# Designing a minibinder against glutamate racemase

The target is glutamate racemase from Anaerococcus, an enzyme that supplies D-glutamate for the bacterial cell wall.

Target sequence: MTNIGVFDTGLGGLSVLSELIKKKNANYFYLGDSKRAPYGSRDEAEIIKFADEIVNFLEEYDIDEYVIACNTISVIATDYLSEKYKKKFYPIPIYGIKQASKYSGDFMVLGTEATVNSHYYKHYLETPGKSKVYEVAARNLVPLIEEGIIEGKEIDDNLKKYLSIANEKKIPNLILACTHYPIIKEAIKKNLTYNANIINPATCLASEVNFYETEKNNIDIFFTEINDSTKIIIDKFIDTDYSLKLKEI

The site is mostly helical and mixes nonpolar, polar and charged side chains. A 64-residue minibinder faces it with two helices.

Starting binder: METEREKRKRILRRQIKALKFFIKQFLEHAEENADDEDEAELFAELAAYAYKRYLEVKKELEEV

Computed backbone of the complex, before any changes:
């Protein structure tokens, strides 16, 4: 039986969990640290500490392998976690870069401040005379999404600002470099003035994971904070039975 | 208060850390996919890209 730990700073990792469930049957244990989200502006030492606390909790469920469904945690904490726990961790940005490399033309990276400042998509995709990479730090989106604000004026006003250069230049490829952004994909499409290729790293990750399948999925979902919109957002992504529990860590 | 020079160094160090992470990850994936030549070659090319960028950013940090 394969036990898979999936974790994120909050609700965003549900988009990753959804793609995994579609591709492979396993015992999935998901933790979203919504109480302490967002991580994008925190110190690296604090992010490592929080990631360690998340994994320490999940270790109680005899996890075989982990999916790090957060770009920020992946870049900062993967090496520490892999060394400490001696287990396979699948860091989501690897698969975003792989998927993006299959496309030509210019790219816009929509990410957190930490993701944008690392330039990790830009370093791989920007090719002189072939592809330019435009990076936008969409710092307001994660807090809104974690409060359950996924549509309406406040989201639209932020997206109009963040997507302005994409609309101006008709950038053909848009990378959702934060796992929260697929939650608002409909709002993103609404605020684009053209048809962009929207790249979601979770799709590629789900195709690349290689663990032994169980007969059926078993899904246990934990959050450090649950509000009125938590189950609504889970139900948007997960169309099979799951347990939902509040967990203090 | 962080100066502009200190901020620039911090950003470059973050980029170096990310590049080292990606070099390691892409090389590991190339090894894991050794039986699939196209897949292994893709990951090896990404690792080589990461290494080239790492050397460029490292040089830039030394010049700050």
């Amino acid at each position: 039986m394969t036990n898979i730990g999936v974790f994120d700073t909050g609700l965003g990792g549900l988009s990753v969990l959804s793609e995994l469930i579609k591709k492979k049957n396993a015992n999935y244990f998901y933790l979203g640290d919504s109480k302490r989200a967002p991580y994008g502006s925190r110190d690296e030492a604090e992010i490592i500490k929080f990631a360690d606390e998340i994994v320490n909790f999940l270790e109680e469920y005899d996890i075989d392998e982990y999916v790090i469904a957060c770009n920020t945690i992946s870049v900062i904490a993967t090496d520490y976690l892999s060394e400490k726990y001696k287990k396979k961790f699948y860091p989501i940005p690897i698969y975003g870069i792989k998927q993006a490399s299959k496309y030509s033309g210019d790219f816009m990276v929509l990410g957190t401040e930490a993701t944008v400042n690392s330039h990790y998509y830009k370093h791989y995709l920007e090719t002189p005379g072939k592809s330019k990479v435009y990076e936008v730090a969409a710092r307001n989106l994660v807090p809104l999404i974690e409060e359950g604000i996924i549509e309406g004026k406040e989201i639209d006003d932020n997206l109009k600002k963040y997507l302005s250069i994409a609309n101006e230049k008709k950038i053909p490829n848009l990378i959702l470099a934060c796992t929260h952004y697929p939650i608002i994909k409909e709002a993103i499409k609404k605020n684009l003035t053209y048809n962009a290729n929207i790249i979601n790293p979770a799709t590629c990750l789900a195709s690349e994971v290689n663990f032994y399948e169980t007969e059926k999925n078993n899904i246990d979902i934990f959050f450090t904070e649950i509000n009125d919109s938590t189950k609504i957002i889970i139900d948007k992504f997960i169309d099979t039975d799951y347990s939902l529990k509040l967990k203090e860590i | 208060m962080e100066t502009e020079r200190e901020k620039r160094k911090r950003i470059l160090r973050r980029q170096i850390k990310a590049l080292k992470f990606f070099i390691k990850q892409f090389l590991e994936h190339a090894e894991e996919n050794a039986d699939d030549e196209d897949e292994a070659e893709l990951f090896a090319e990404l690792a080589a890209y990461a290494y080239k960028r790492y050397l460029e950013v490292k040089k830039e940090l030394e010049e700050v």

All structures and binding outcomes here are computational estimates, and none has been measured. Each round changes the working design, the best binder so far.

## Round 1

Problem: Could R53F give the binder a tighter hold on the target?

Solution: No, a looser hold is predicted. On helix 2, Arg53 hydrogen-bonds to the backbone of target His123 and Glu126, which a phenylalanine side chain cannot do. That may explain the loss, but the variant cannot be placed reliably. Arg53 stays.

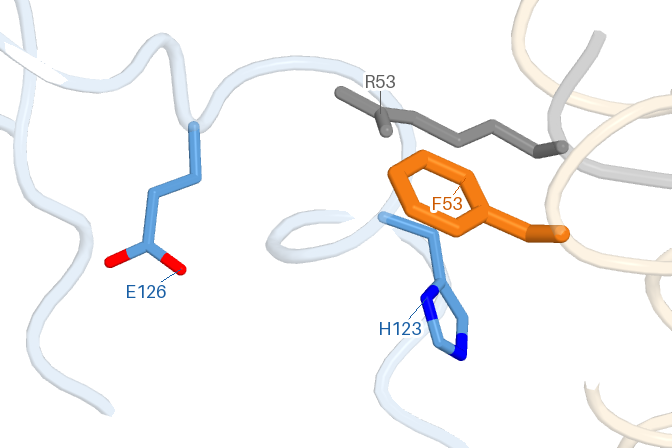
R53F near target His123 and Glu126, with the old side chain gray, the new one orange and target residues blue. These views use one predicted model apiece and draw its polar contacts as dashes; some don't hold up in repeat predictions, and the text doesn't count them.

## Round 2

Problem: Does F43Y affect how the binder binds the target?

Solution: It seems to: predicted binding improves. On helix 2, tyrosine keeps phenylalanine's packing against target Lys98 and adds hydrogen bonds to Lys98 and Glu208. Its hydroxyl probably suits this charged patch. Binder Leu46 also gains contact with that lysine. F43Y is carried forward.

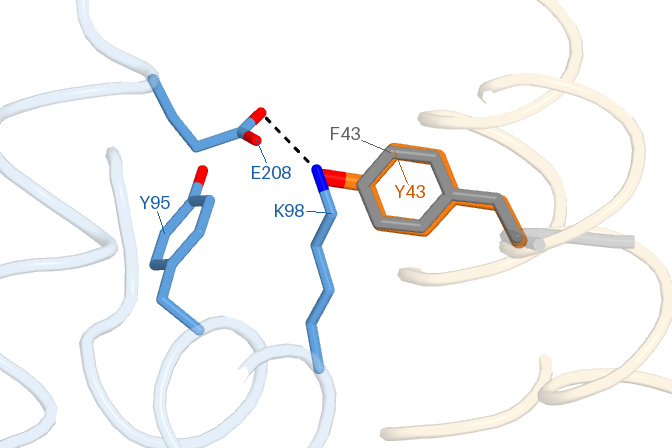
F43Y beside target Tyr95, Lys98 and Glu208.

## Round 3

Problem: Does the E41K variant still hold onto the target as well as before?

Solution: Yes, about as well, by prediction. Neither side chain at this helix 2 position steadily touches the target, which may be why reversing the charge matters little. Glu41 stays.

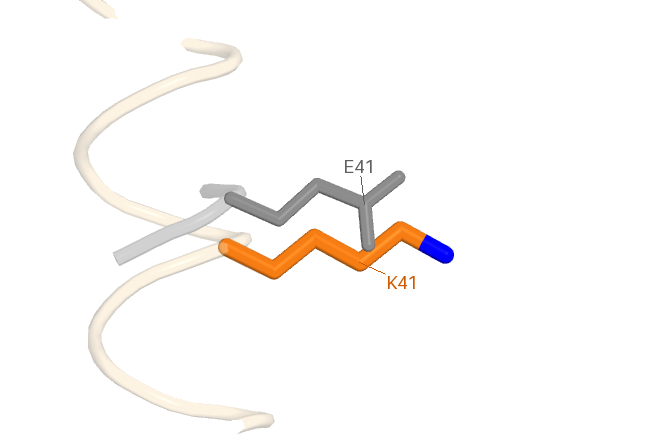
E41K, with no target residue close enough to draw.

## Round 4

Problem: Could A18W tighten the binder's hold?

Solution: No, the modelled hold stays similar. On helix 1, Ala18 only grazes target Val75, whereas tryptophan lies against Asn71, Val75, Ser118 and Tyr120. Binder His29 loses its packing with target Tyr95, possibly offsetting the added contact. The swap is dropped.

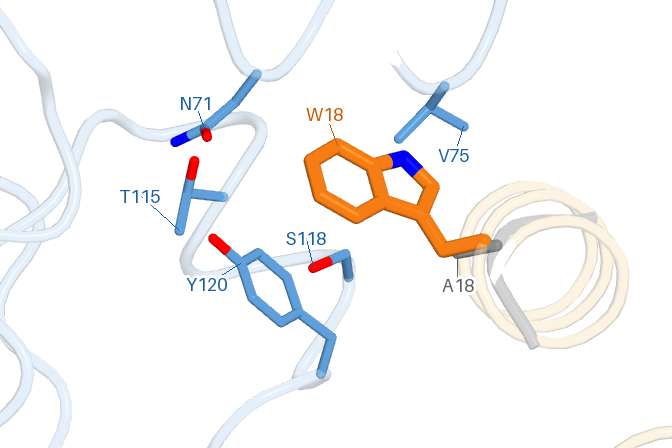
A18W among target Asn71, Val75, Ser118 and Tyr120.

## Round 5

Problem: Does F26L affect binding?

Solution: It seems to: predicted binding weakens. Phe26, on helix 1, spans target Ile94, Ile97 and Tyr124. Leucine no longer reaches Ile97, suggesting that this hydrophobic patch needs the larger ring. Phe26 stays.

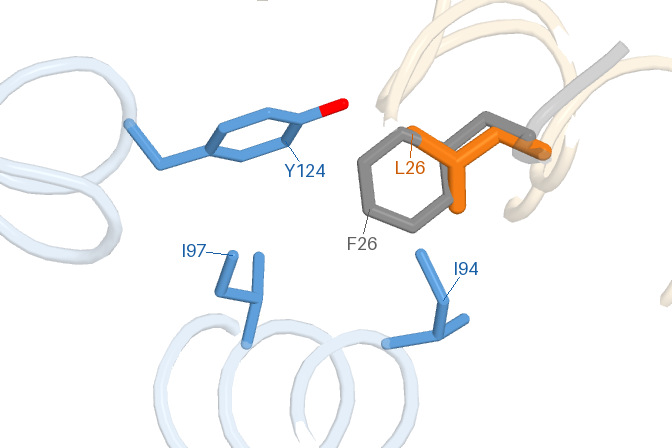
F26L against target Ile94, Ile97 and Tyr124.

## Round 6

Problem: Does the F21A variant hold on as well as the working design?

Solution: No, it is expected to hold less well. On helix 1, Phe21 covers target Ser74, Val75, Thr78, Pro91 and Ile94. Alanine meets only target Asp79, with which binder Lys24 loses contact. A methyl group probably leaves too much surface uncovered. Phe21 stays.

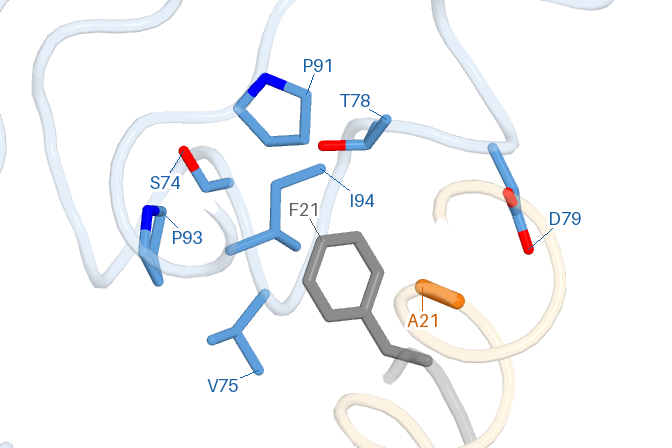
F21A with target Ser74, Val75, Thr78, Asp79, Pro91 and Ile94.

## Round 7

Problem: Could L46R give the binder a firmer grip?

Solution: No, the computed grip is looser. Leu46, on helix 2, rests against target Lys98. With arginine, the binder sits differently, hydrogen-bonding to target Ser131 and the backbone of Ser101 and Tyr103. A long, charged side chain may fit the original arrangement poorly. The swap is dropped.

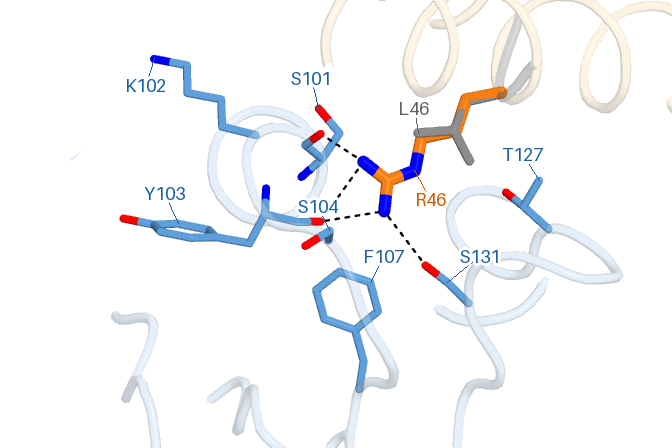
L46R near target Ser101, Tyr103, Thr127 and Ser131, with the old binder laid onto the new pose.

## Round 8

Problem: Does A50V change how the binder binds?

Solution: It seems to: modelled binding weakens. Ala50, on helix 2, sits against target Tyr124. Valine hardly meets that ring, and binder Leu46 loses its packing with target Lys98. The branched side chain may hold the helix away. Ala50 stays.

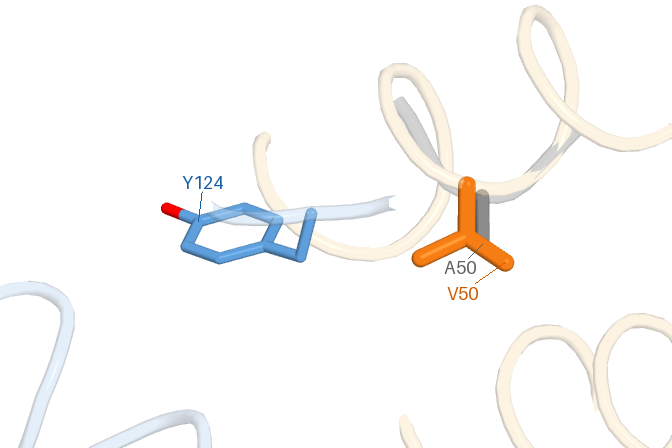
A50V beside target Tyr124.

## Round 9

Problem: Does the Q15H variant hold on as well as before?

Solution: Yes, the predicted hold is much the same. On helix 1, glutamine touches target Ser118, while histidine touches His123 instead, apparently an even trade. Gln15 stays.

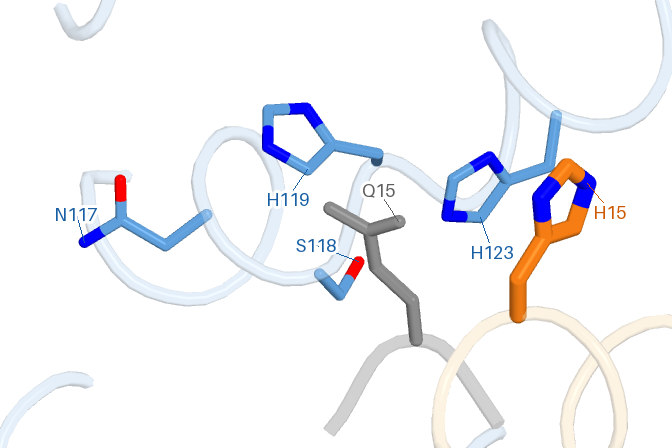
Q15H near target Asn117, Ser118, His119 and His123.

## Round 10

Problem: Could L19F/L27G/E28K give a tighter hold?

Solution: No, the computed hold stays similar. All three lie on helix 1. Phe19 keeps leucine's contact with target His123 and adds Tyr120 and Tyr124. Position 27 has no steady contact either way, and Lys28 gains only a glancing one with target Ser82. Glycine can destabilize a helix and might mask a gain, but the effects cannot be separated. The set is dropped.

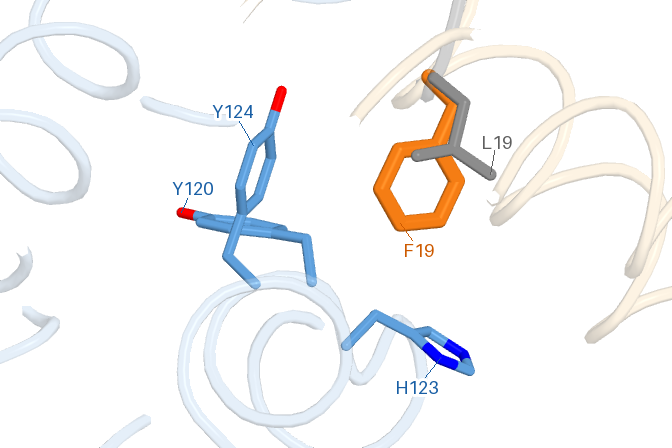
L19F among target Tyr120, His123 and Tyr124.

## Round 11

Problem: Does R14M affect binding?

Solution: It seems to: predicted binding improves. On helix 1, arginine merely brushes target Ala114, and the uncharged methionine brushes Ala114 and Ser118. Binder Arg53 even loses a hydrogen bond to target His123, so the contacts do not explain the gain. R14M joins the working design.

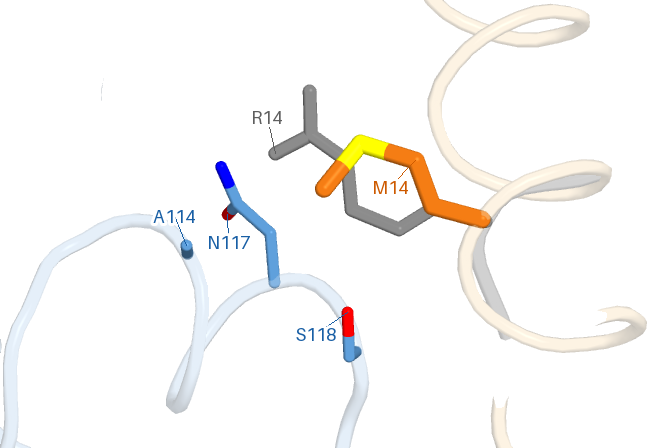
R14M near target Ala114, Asn117 and Ser118.

## Round 12

Problem: Does the V57L variant keep its hold on the target?

Solution: No, it is predicted to hold less well. On helix 2, leucine presses against target His123, which valine only skims. Binder Arg53 regains its hydrogen bond to that histidine, while binder Gln15 loses contact with it. These shifts offer no clear explanation. Val57 stays.

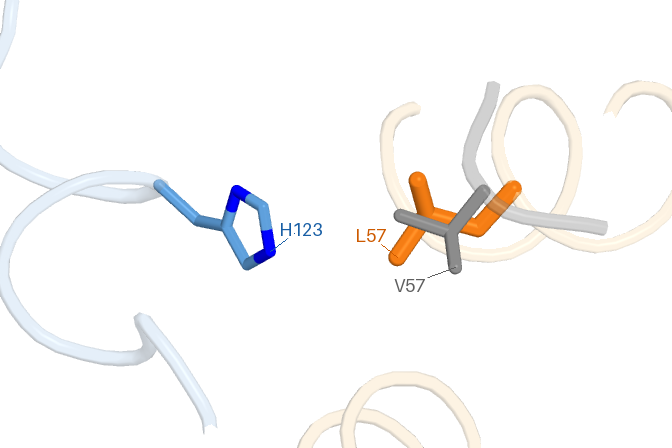
V57L beside target His123.

## Round 13

Problem: Could F22I strengthen the binder's hold?

Solution: No, the modelled hold loosens. Phe22, on helix 1, nestles among target Pro93, Ile94, Ile97, Tyr120 and Tyr124. Isoleucine retains only Ile97 and Tyr124, so being hydrophobic seems insufficient without the ring's breadth. Phe22 stays.

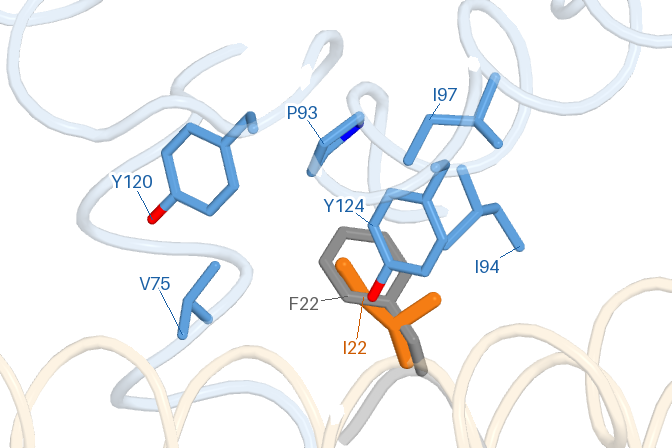
F22I among target Pro93, Ile94, Ile97, Tyr120 and Tyr124.

## Round 14

Problem: Does A18V alter binding?

Solution: It doesn't appear to: predicted binding is similar. Alanine and valine both touch target Tyr120. Binder Tyr49 gains a hydrogen bond to the target's backbone while binder Gln15 loses one, perhaps balancing out. The working design is unchanged.

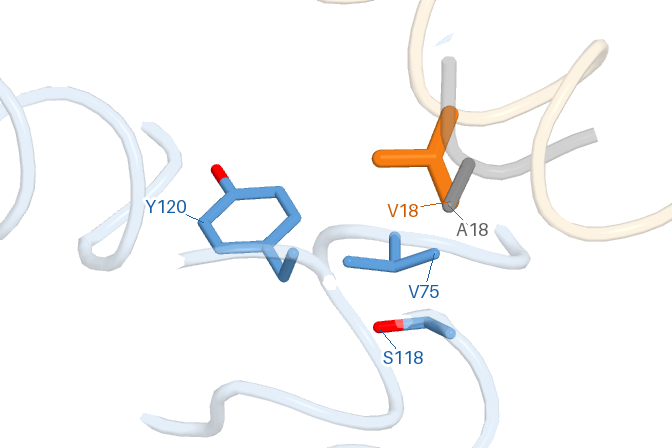
A18V near target Val75, Ser118 and Tyr120.

## Round 15

Problem: Does the Y49M variant hold on as well as before?

Solution: Yes, and even better, by prediction. On helix 2, Tyr49 scarcely reaches target Tyr124, whereas methionine settles against it. A flexible, nonpolar chain may adapt to that ring more easily. Y49M is carried forward.

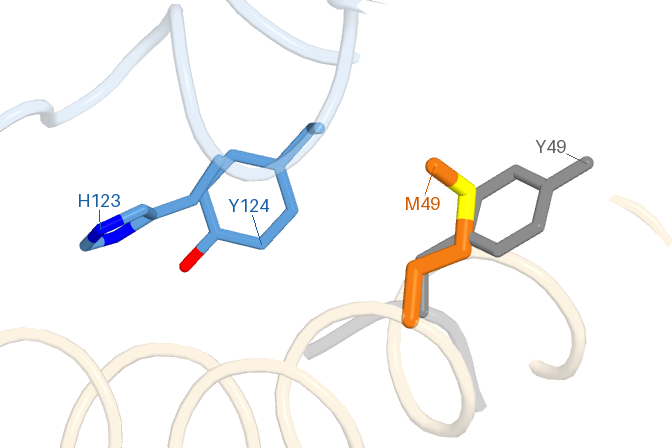
Y49M beside target His123 and Tyr124.

## Round 16

Problem: Could A18V/L19F/L46F give the binder a tighter hold?

Solution: Yes, a tighter hold is predicted. Val18 extends from target Tyr120 to Val75 and Ser118, and Phe19 adds target Tyr120 to His123. Phe46 turns leucine's light touches into packing against target Ile97, Lys98 and Tyr124, with a backbone hydrogen bond to Tyr124. Fuller nonpolar coverage probably helps, though no single swap can take the credit. All three are kept.

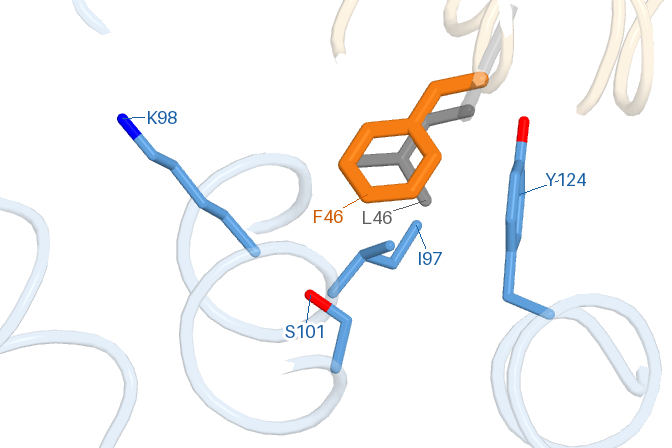
L46F among target Ile97, Lys98, Ser101 and Tyr124.

## Round 17

Problem: Does F19V affect how the binder binds?

Solution: It seems to: predicted binding weakens greatly. Phe19 lies against target Tyr120 and His123, while valine makes no lasting contact. Binder Phe46 and Ala50 also lose their backbone hydrogen bonds to target Tyr124. Valine appears too short for a gap that leucine and phenylalanine both span. Phe19 stays.

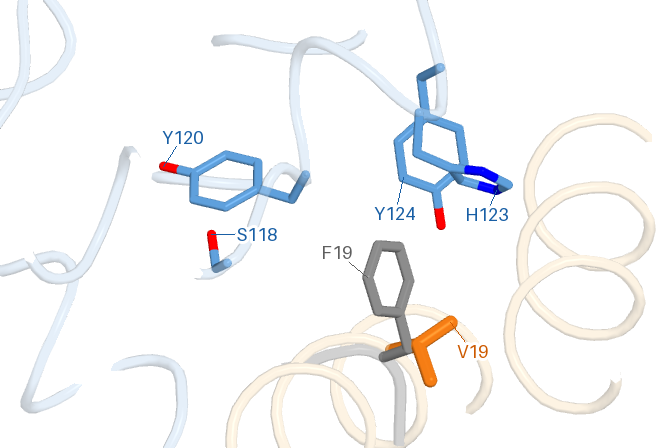
F19V near target Ser118, Tyr120, His123 and Tyr124.

## What this target wants

The best design overall carries R14M/A18V/L19F/F43Y/L46F/Y49M. Its interface is confidently modelled, and its predicted binding is far better than the starting binder's.

Final binder: METEREKRKRILRMQIKVFKFFIKQFLEHAEENADDEDEAELYAEFAAMAYKRYLEVKKELEEV

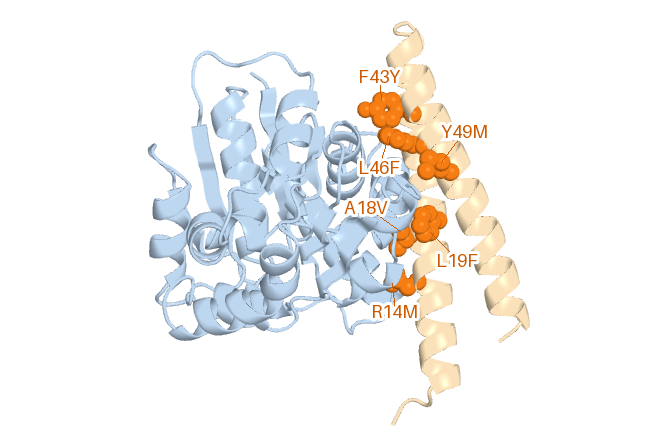
The final complex, with the target pale blue, the binder pale orange and side chains that differ from the start as orange spheres.

The predictions favor an aromatic face on helix 1. Binder Phe21, Phe22 and Phe26 cover the nonpolar surface around target Ile94, and the smaller replacement tried at each fares worse. Binder position 19 needs enough reach to meet target His123.

On helix 2, they favor Tyr43 for hydrogen bonding at target Lys98, flexible Met49 and small Ala50 against target Tyr124, and Arg53 beside target His123. Binder Phe46 and Val18 are supported as part of a combination with Phe19, while Met14 helps for unclear reasons.

The predictions argue against shrinking the binder's helix 1 phenylalanines, and against arginine at 46, valine at 50, phenylalanine at 53 or leucine at 57. Extra contact alone, as with tryptophan at 18, does not ensure better predicted binding.